Redesigning a minibinder against a HEPN domain-containing protein

The surface in question is a mostly helical patch, rich in charged side chains, on a HEPN domain-containing protein from Cytophagales. The binder is a helical miniprotein of 74 residues. Nothing here was measured: every structure and every effect on binding is a prediction.

The target, possibly one domain of a larger protein: MAFDPRTLINVSKELQTGTTEAHYRSIINRAYYGAFGYIRNKLSIFVDTGSVHMEVIKTLANSESVNKRKISKRLETLFKKRKDADYKHNEQVKLHNCKFCIDEAEDLVKLFDEVD

The starting binder: QSEKEKIKELSKEFYRLVEAYKELLEESGASEERKEAIEKFLEKYMDKVYESDDLEEVKKLIRLFKELVEKFLQ

Predicted structure:
Amino acid sequence: MAFDPRTLINVSKELQTGTTEAHYRSIINRAYYGAFGYIRNKLSIFVDTGSVHMEVIKTLANSESVNKRKISKRLETLFKKRKDADYKHNEQVKLHNCKFCIDEAEDLVKLFDEVD
Amino acid sequence: QSEKEKIKELSKEFYRLVEAYKELLEESGASEERKEAIEKFLEKYMDKVYESDDLEEVKKLIRLFKELVEKFLQ
């Protein structure tokens, strides 16, 4: 059985027992990749690794489905938060950022299943 | 829809509102005094919104934030 990216969202929730900024940044990363990986697999997008994030977002943005276009905007927000958590070391990451990203990742997976 | 689900949705909408407002502050050239007042409100209440199990408390905190923002936009 192939790996289910949604299990990364479960890992992000388990990491909430930690209280360091490194935990918070890891939570955001895992939550994003859970939602992104699931949606990418459902869309069958397996292009080059450097551009695959924007390819998924753009595919959703160009859909005739209003709901997929809304998912695109929300996934792009989550992608930006993941990049900030990974690379913006001079910005602080707080608990509410993590809770937003976990909740949003779960909701995007659920919404994608409802509209696909 | 349970009250917990309603609180979760309101908390996410609040988070998005805060992010949109921060972008407006950066673009508008708002005074440091106004930026500081809003940052102090968020430092005190942002986690409280996310930790609350009380729907009316969440609604109240969101309303207070909107009122603070409206003072800036005048």
């Amino acid at each position: 059985m192939a790996f289910d990216p949604r299990t990364l969202i479960n890992v992000s929730k388990e990491l909430q027992t930690g209280t360091t900024e490194a935990h918070y940044r890891s939570i955001i990363n895992r939550a994003y990749y859970g939602a992104f990986g699931y949606i990418r697999n459902k869309l069958s997008i397996f292009v080059d690794t450097g551009s695959v994030h924007m390819e998924v977002i753009k595919t959703l943005a160009n859909s005739e489905s209003v709901n997929k276009r809304k998912i695109s905007k929300r996934l792009e927000t989550l992608f930006k938060k993941r990049k900030d958590a990974d690379y913006k070391h001079n910005e602080q990451v707080k608990l509410h950022n993590c809770k937003f990203c976990i909740d949003e990742a779960e909701d995007l997976v659920k919404l994608f299943d409802e509209v696909d | 829809q349970s009250e917990k689900e309603k609180i979760k949705e309101l908390s996410k909408e609040f988070y998005r509102l805060v992010e949109a407002y921060k972008e407006l502050l950066e673009e508008s050239g708002a005074s440091e005094e106004r930026k500081e007042a809003i940052e102090k409100f968020l430092e005190k209440y942002m986690d409280k919104v996310y930790e609350s199990d009380d729907l009316e408390e969440v609604k109240k905190l969101i309303r207070l934030f909107k009122e603070l923002v409206e003072k800036f936009l005048q």

Each mutant is compared with the parent, meaning the best design so far. The first parent is the starting binder, which cannot be placed on the target with confidence. All replacements are in the binder.

Would the Y15E mutant, altered in helix 1, be predicted to bind more weakly than the parent, or more strongly? More weakly, most likely. A short acid takes the place of a large aromatic side chain, but neither design has a reliable placement, so no contact can be blamed.

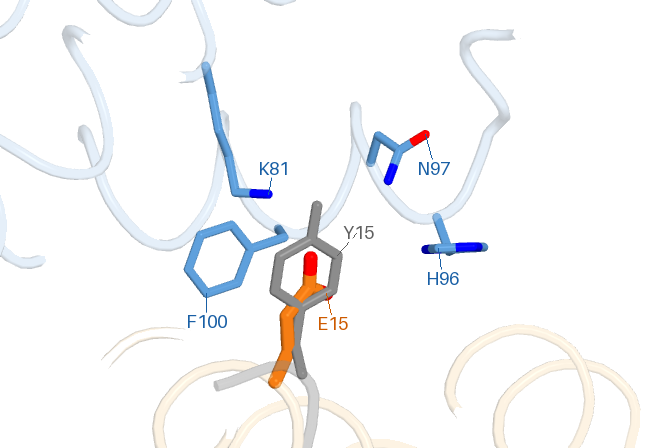
Y15E near target Lys81, His96, Asn97 and Phe100, with the old side chain gray, the new one orange and target residues blue. These views use one predicted model apiece and draw its polar contacts as dashes; the discussion ignores those that don't recur across predictions.

Is the Y15L mutant expected to bind worse? Yes, worse. Leucine stays hydrophobic but lacks the ring and hydroxyl of tyrosine. With the placement still uncertain, this only hints that those features matter.

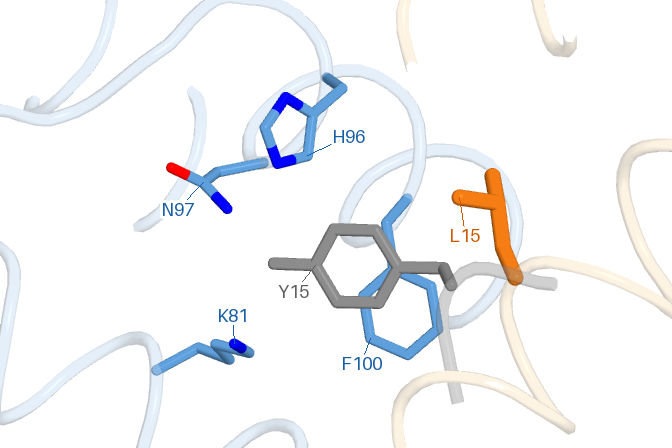
Y15L with target Lys81, His96, Asn97 and Phe100.

For the mutant combining E9A in helix 1 with M46L in helix 2, which way does predicted binding move? It hardly moves. This mutant can be placed, with its Leu46 against target His96 and its Ala9 making no lasting contact, but that brings no clear advantage and neither replacement is kept.

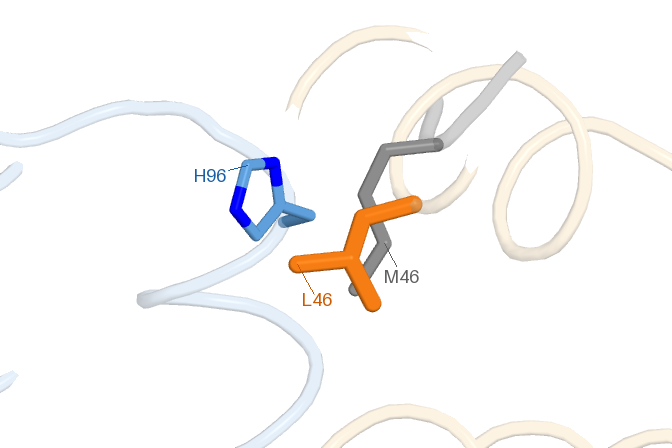
M46L with target His96.

What would you expect K8E and R16G together to do to binding, if anything? Probably weaken it. Helix 1 loses positive charge and acquires a glycine, which tends to destabilize helices. Either could hurt, and there is no dependable model of the complex to help decide.

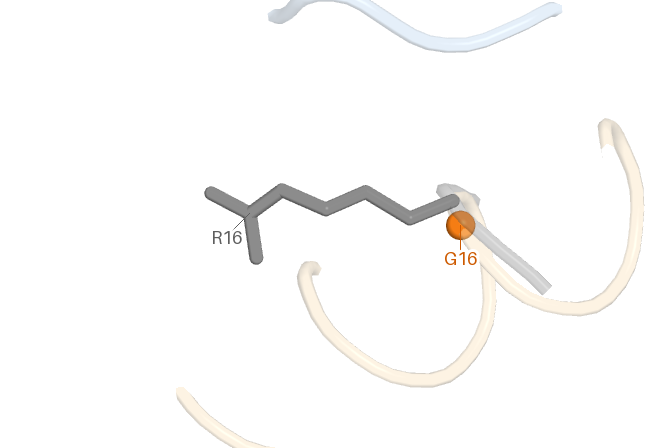
R16G, with the old binder laid onto the new pose and no target residue close enough to draw.

Which word fits the predicted binding of the mutant with R16E and E19Y, stronger or weaker? Weaker. One helix 1 charge is reversed and another gives way to an aromatic ring. The placement remains unreliable, so contacts offer no explanation, and the starting binder is still the parent.

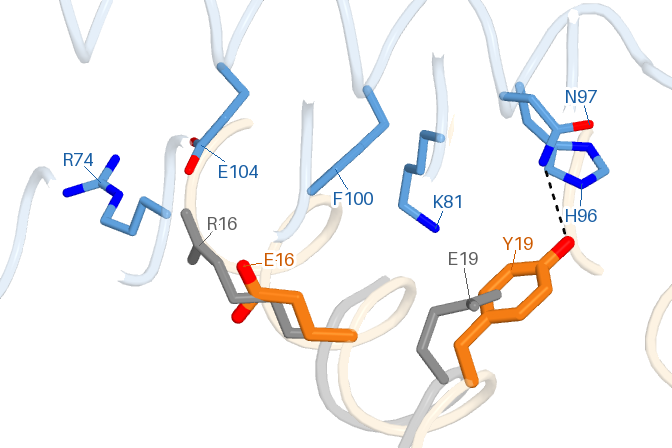
R16E and E19Y with target Arg74, Lys81, His96, Asn97, Phe100 and Glu104.

Would the E67V mutant, altered in helix 3, be modelled as a weaker binder than the parent, or a stronger one? Much stronger. The binder now takes up a definite position, yet its Val67 makes no sustained contact with the target. The effect is presumably indirect, perhaps through the way the binder's own helices fit together. This mutant becomes the parent.

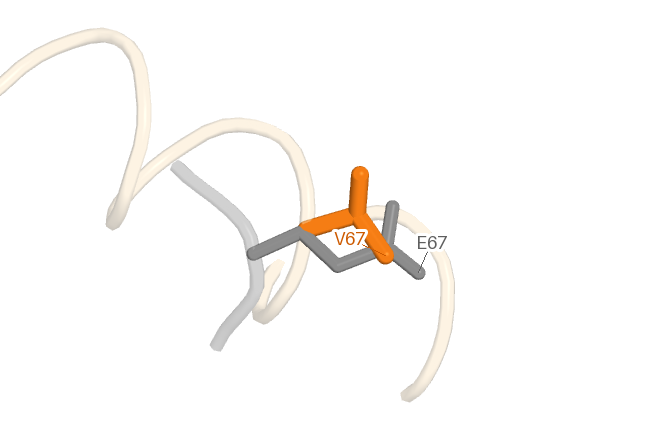
E67V, with no target residue close enough to draw.

Is the mutant with E43D in helix 2 and K60R in helix 3 predicted to bind worse? No, better. Binder Glu43 forms a salt bridge with target Lys94, in a loop, and a hydrogen bond to target His96. The shorter Asp43 keeps the bridge and rests against the histidine instead. Binder position 60 has no lasting target contact with either side chain. The credit cannot be divided, and both replacements pass into the new parent.

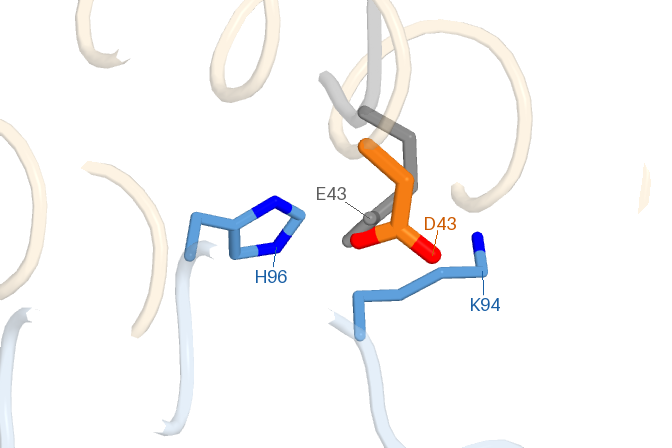
E43D with target Lys94 and His96.

In which direction, if any, does Y15H shift predicted binding? Sharply downward. Binder Tyr15 lies against target Lys81, His96, Asn97 and Phe100, and hydrogen bonds to Lys81 and Asn97. The smaller histidine retains only the Lys81 and Phe100 contacts. Binder Asp43 and Asp47 also lose hold of target His96, which suggests that the tyrosine helps seat helix 2 as well as its own helix.

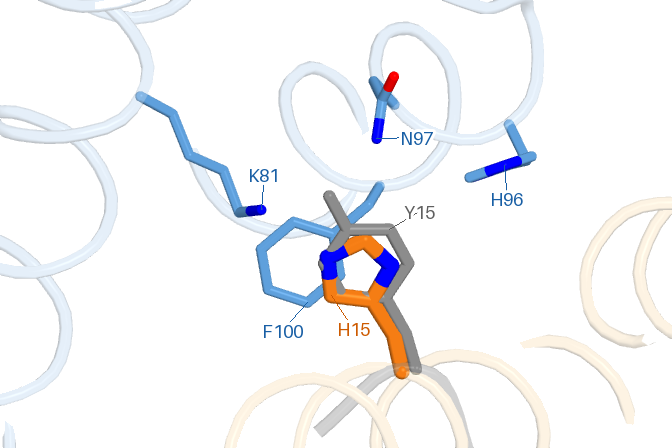
Y15H with target Lys81, His96, Asn97 and Phe100.

What should we expect Q74N to do to the strength of binding? Probably nothing. This is the binder's last residue, beyond helix 3, and neither amide engages the target in a sustained way. The parent stays.

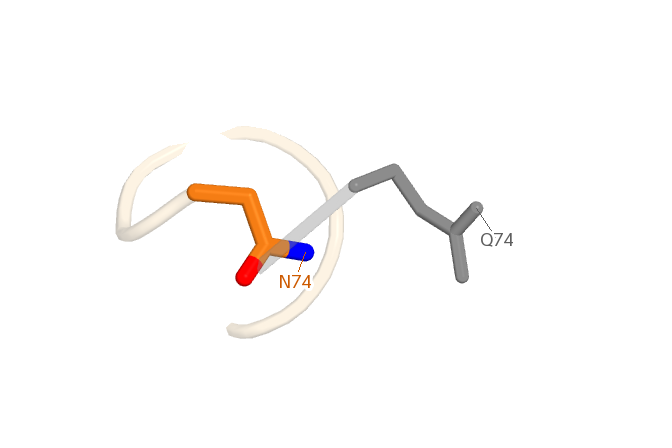
Q74N, with the old binder laid onto the new pose and no target residue close enough to draw.

Is the computed binding of the M46R mutant stronger or weaker? Far weaker. Binder Met46 sits against target His96, and with arginine there the binder can no longer be placed reliably. A bulky, charged side chain probably suits this spot poorly, especially with target Lys94 nearby.

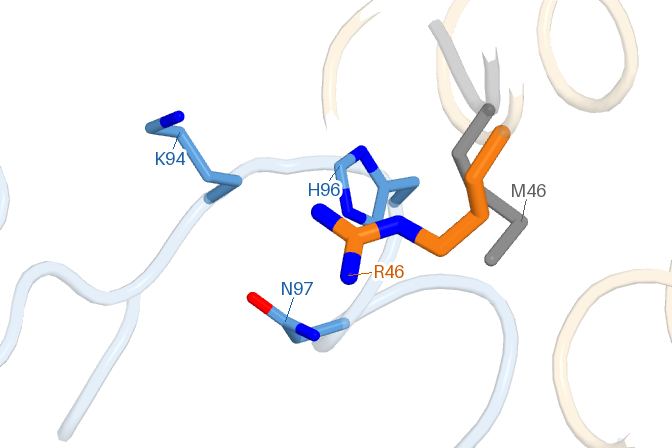
M46R, with the mutant laid onto the earlier design's pose, beside target Lys94, His96 and Asn97.

Would the D43N mutant be expected to bind more weakly than the parent, or more strongly? Probably neither, as the two are roughly equal. The neutral asparagine gives up the salt bridge to target Lys94 but still touches target His96. That bridge therefore seems to be worth little, perhaps because water competes well for such charges. Asp43 is retained.

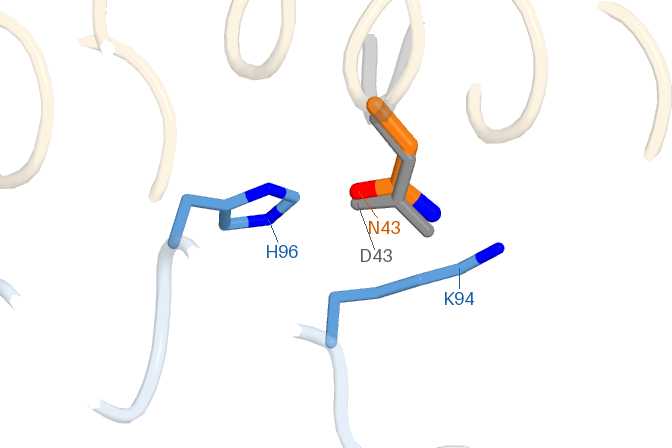
D43N with target Lys94 and His96.

Is the K8R mutant predicted to bind worse? No, about equally. Binder Lys8 lies along target Asp103 and forms a salt bridge with Asp107. Arginine keeps both contacts, adding bridges to target Asp103 and Glu106 and a hydrogen bond to the Asp103 backbone. The additions bring no clear gain, so either long, positive side chain appears to serve, and Lys8 stays.

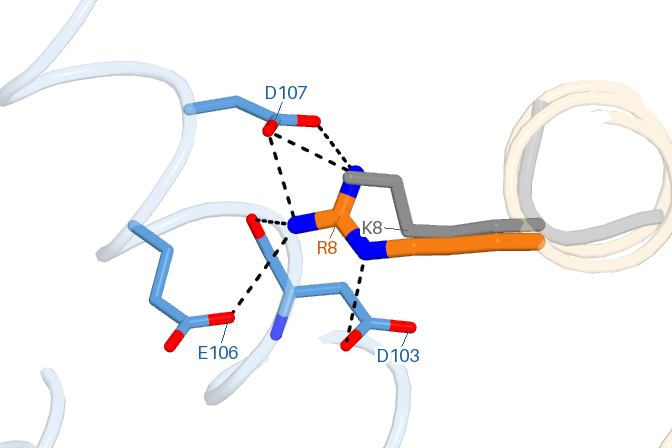
K8R with target Asp103, Glu106 and Asp107.

For the mutant carrying E9Y and K12V, what is the direction of any predicted change in binding? Downward. Binder Lys12 lies against target Phe100 and Asp103 and bridges to Glu104 and Asp107, though it comes close to the like charge of Arg74. Valine touches only Phe100 and Asp103. Binder Tyr9 removes the repulsion between Glu9 and target Asp107 but finds no lasting contact, while binder Lys8 gains a bridge to target Glu106. Valine's short reach or its poor fit in helices may explain the loss, but the tyrosine could share the blame.

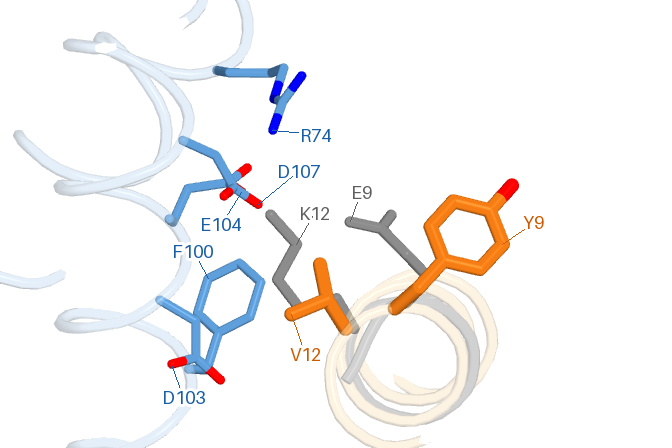
K12V and E9Y with target Arg74, Phe100, Asp103, Glu104 and Asp107.

What effect, if any, would you expect K8N to have on binding? Probably a weakening. Asparagine loses the salt bridge to target Asp107 and only grazes Asp103. Binder Lys12 picks up a bridge to Asp103, and binder Asp43 shifts from target His96 toward Lys94, but these adjustments do not compensate. Taken with K8R, this suggests that position 8 needs length, positive charge or both.

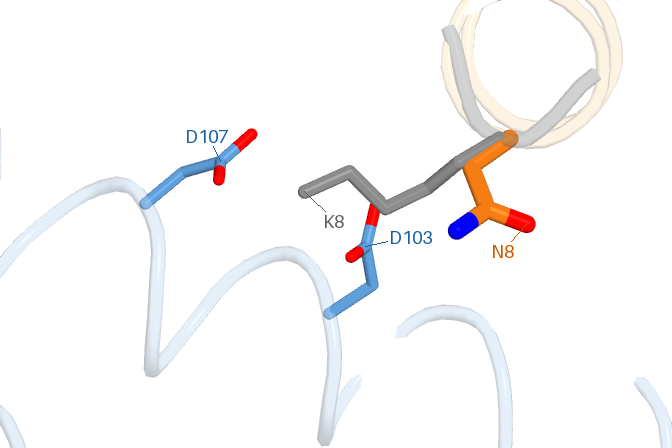
K8N with target Asp103 and Asp107.

Stronger or weaker: what is the prediction for the M46G mutant? Much weaker. Glycine leaves no side chain to meet target His96 and may also loosen helix 2, and the binder loses its well-defined placement. Excess bulk, a possible problem for arginine, cannot be the whole story at this position.

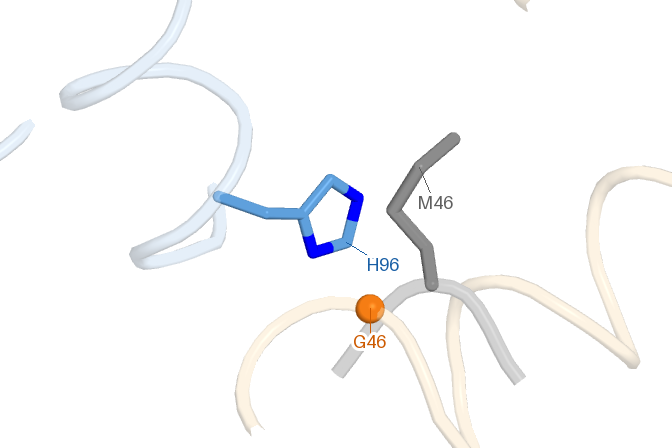
M46G with target His96.

Would Y15L, made now in the current parent, be predicted to weaken binding or strengthen it? Weaken it greatly. Leucine cannot form the tyrosine's hydrogen bonds to target Lys81 and Asn97, has no flat ring to offer Phe100, and leaves the binder without a trustworthy placement. Together with Y15H, this suggests that neither hydrophobicity nor a small polar ring is enough.

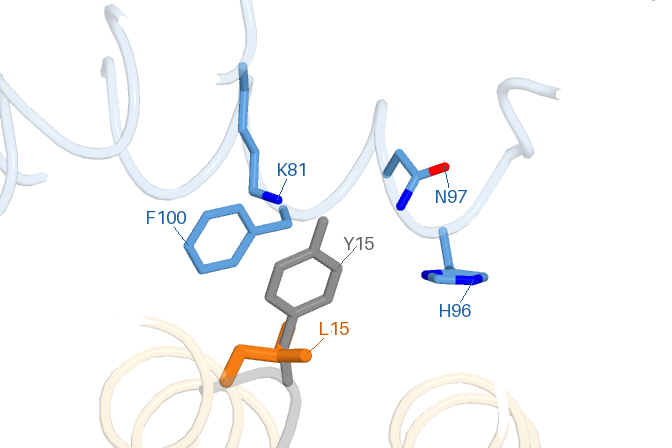
Y15L in the current parent, with target Lys81, His96, Asn97 and Phe100.

Is the K12M mutant expected to bind worse? No, better. Methionine gives up the salt bridges to target Glu104 and Asp107, but lies against both residues as well as Phe100 and Asp103. The repulsion from target Arg74 disappears, and binder Glu9 is no longer close to target Asp107. A long, uncharged side chain seems to cover this mixed surface without the cost of shielding a charge from water, and it reaches residues that valine misses. This mutant becomes the parent.

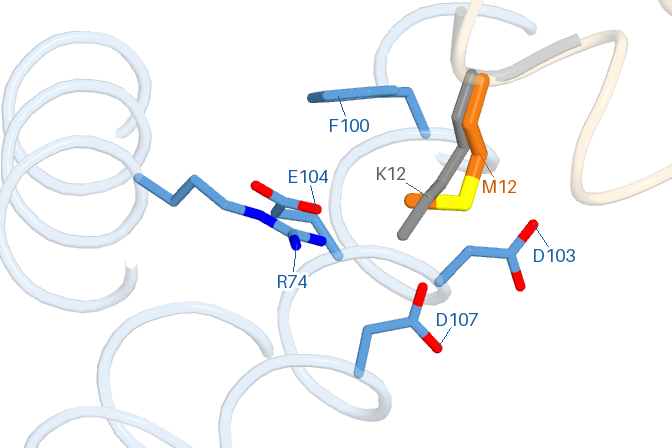
K12M with target Arg74, Phe100, Asp103, Glu104 and Asp107.

Which way, if at all, does predicted binding go in the M46D mutant? Steeply downward. Aspartate hydrogen bonds to target His96 in place of methionine's nonpolar contact, and binder Met12 loses touch with target Asp107. Since arginine, glycine and aspartate all fare badly, the likely requirement is a hydrophobic side chain, for which a hydrogen bond is no substitute.

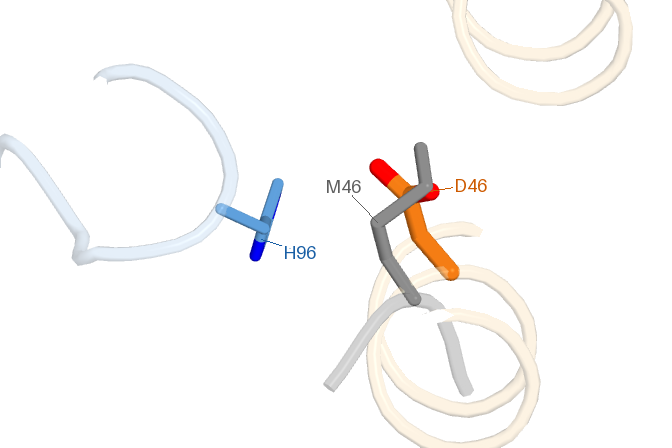
M46D with target His96.

What would you expect K44E to do to binding, if anything? Probably nothing. Although this helix 2 position is next to binder Asp43, neither lysine nor glutamate makes a lasting contact with the target, which would explain why reversing the charge is tolerated. The parent is unchanged.

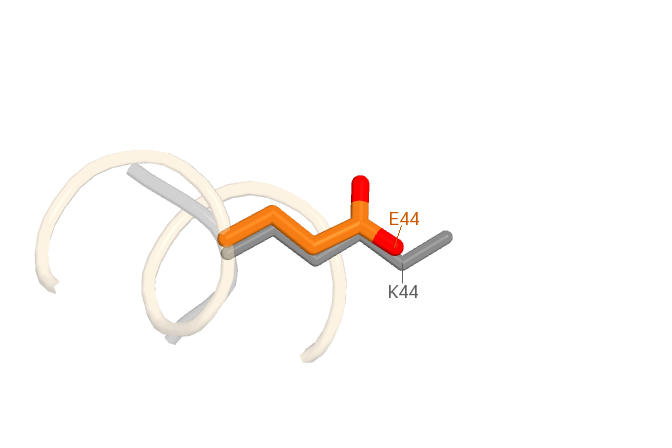
K44E, with no target residue close enough to draw.

The best design overall is the K12M mutant, which also carries E43D, K60R and E67V. It has a confidently modelled interface and is predicted to bind far better than the starting binder.

Its sequence: QSEKEKIKELSMEFYRLVEAYKELLEESGASEERKEAIEKFLDKYMDKVYESDDLEEVKRLIRLFKVLVEKFLQ

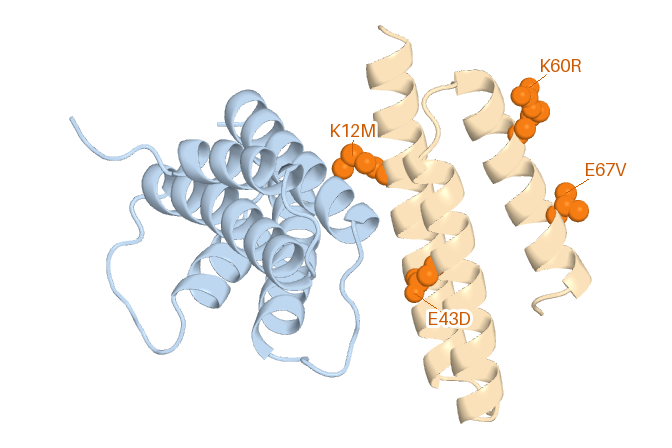
The whole final complex, with the target pale blue, the binder pale orange and the side chains that differ from the start as orange spheres.

On binder helix 1, the predictions favor tyrosine at position 15, where it spans target Lys81, His96, Asn97 and Phe100. They favor a long, uncharged side chain such as methionine at 12, over target Phe100 and the neighboring acids, and lysine or arginine at 8, facing target Asp103 and Asp107. Binder Arg16 touches target Phe100 and bridges to Glu104 despite the nearby Arg74, and binder Glu19 bridges to target Lys81, though neither is tested alone.

On binder helix 2, the interface centers on target His96. The predictions favor methionine at 46, with leucine a possibility seen only in a double mutant. Position 43 accepts aspartate or asparagine, and its bridge to target Lys94 is absent from the final model. Binder Asp47 hydrogen bonds to His96 and binder Tyr50 lies against His96 and Lys99, both untested. Away from the interface, valine is strongly favored over glutamate at binder position 67.

The predictions argue against smaller side chains at 15, charge or glycine at 46, and a short neutral residue at 8. They also caution against judging a design by its salt bridges, since on this surface close coverage of the target's Phe100 and His96 regions appears to matter more than additional charge pairs.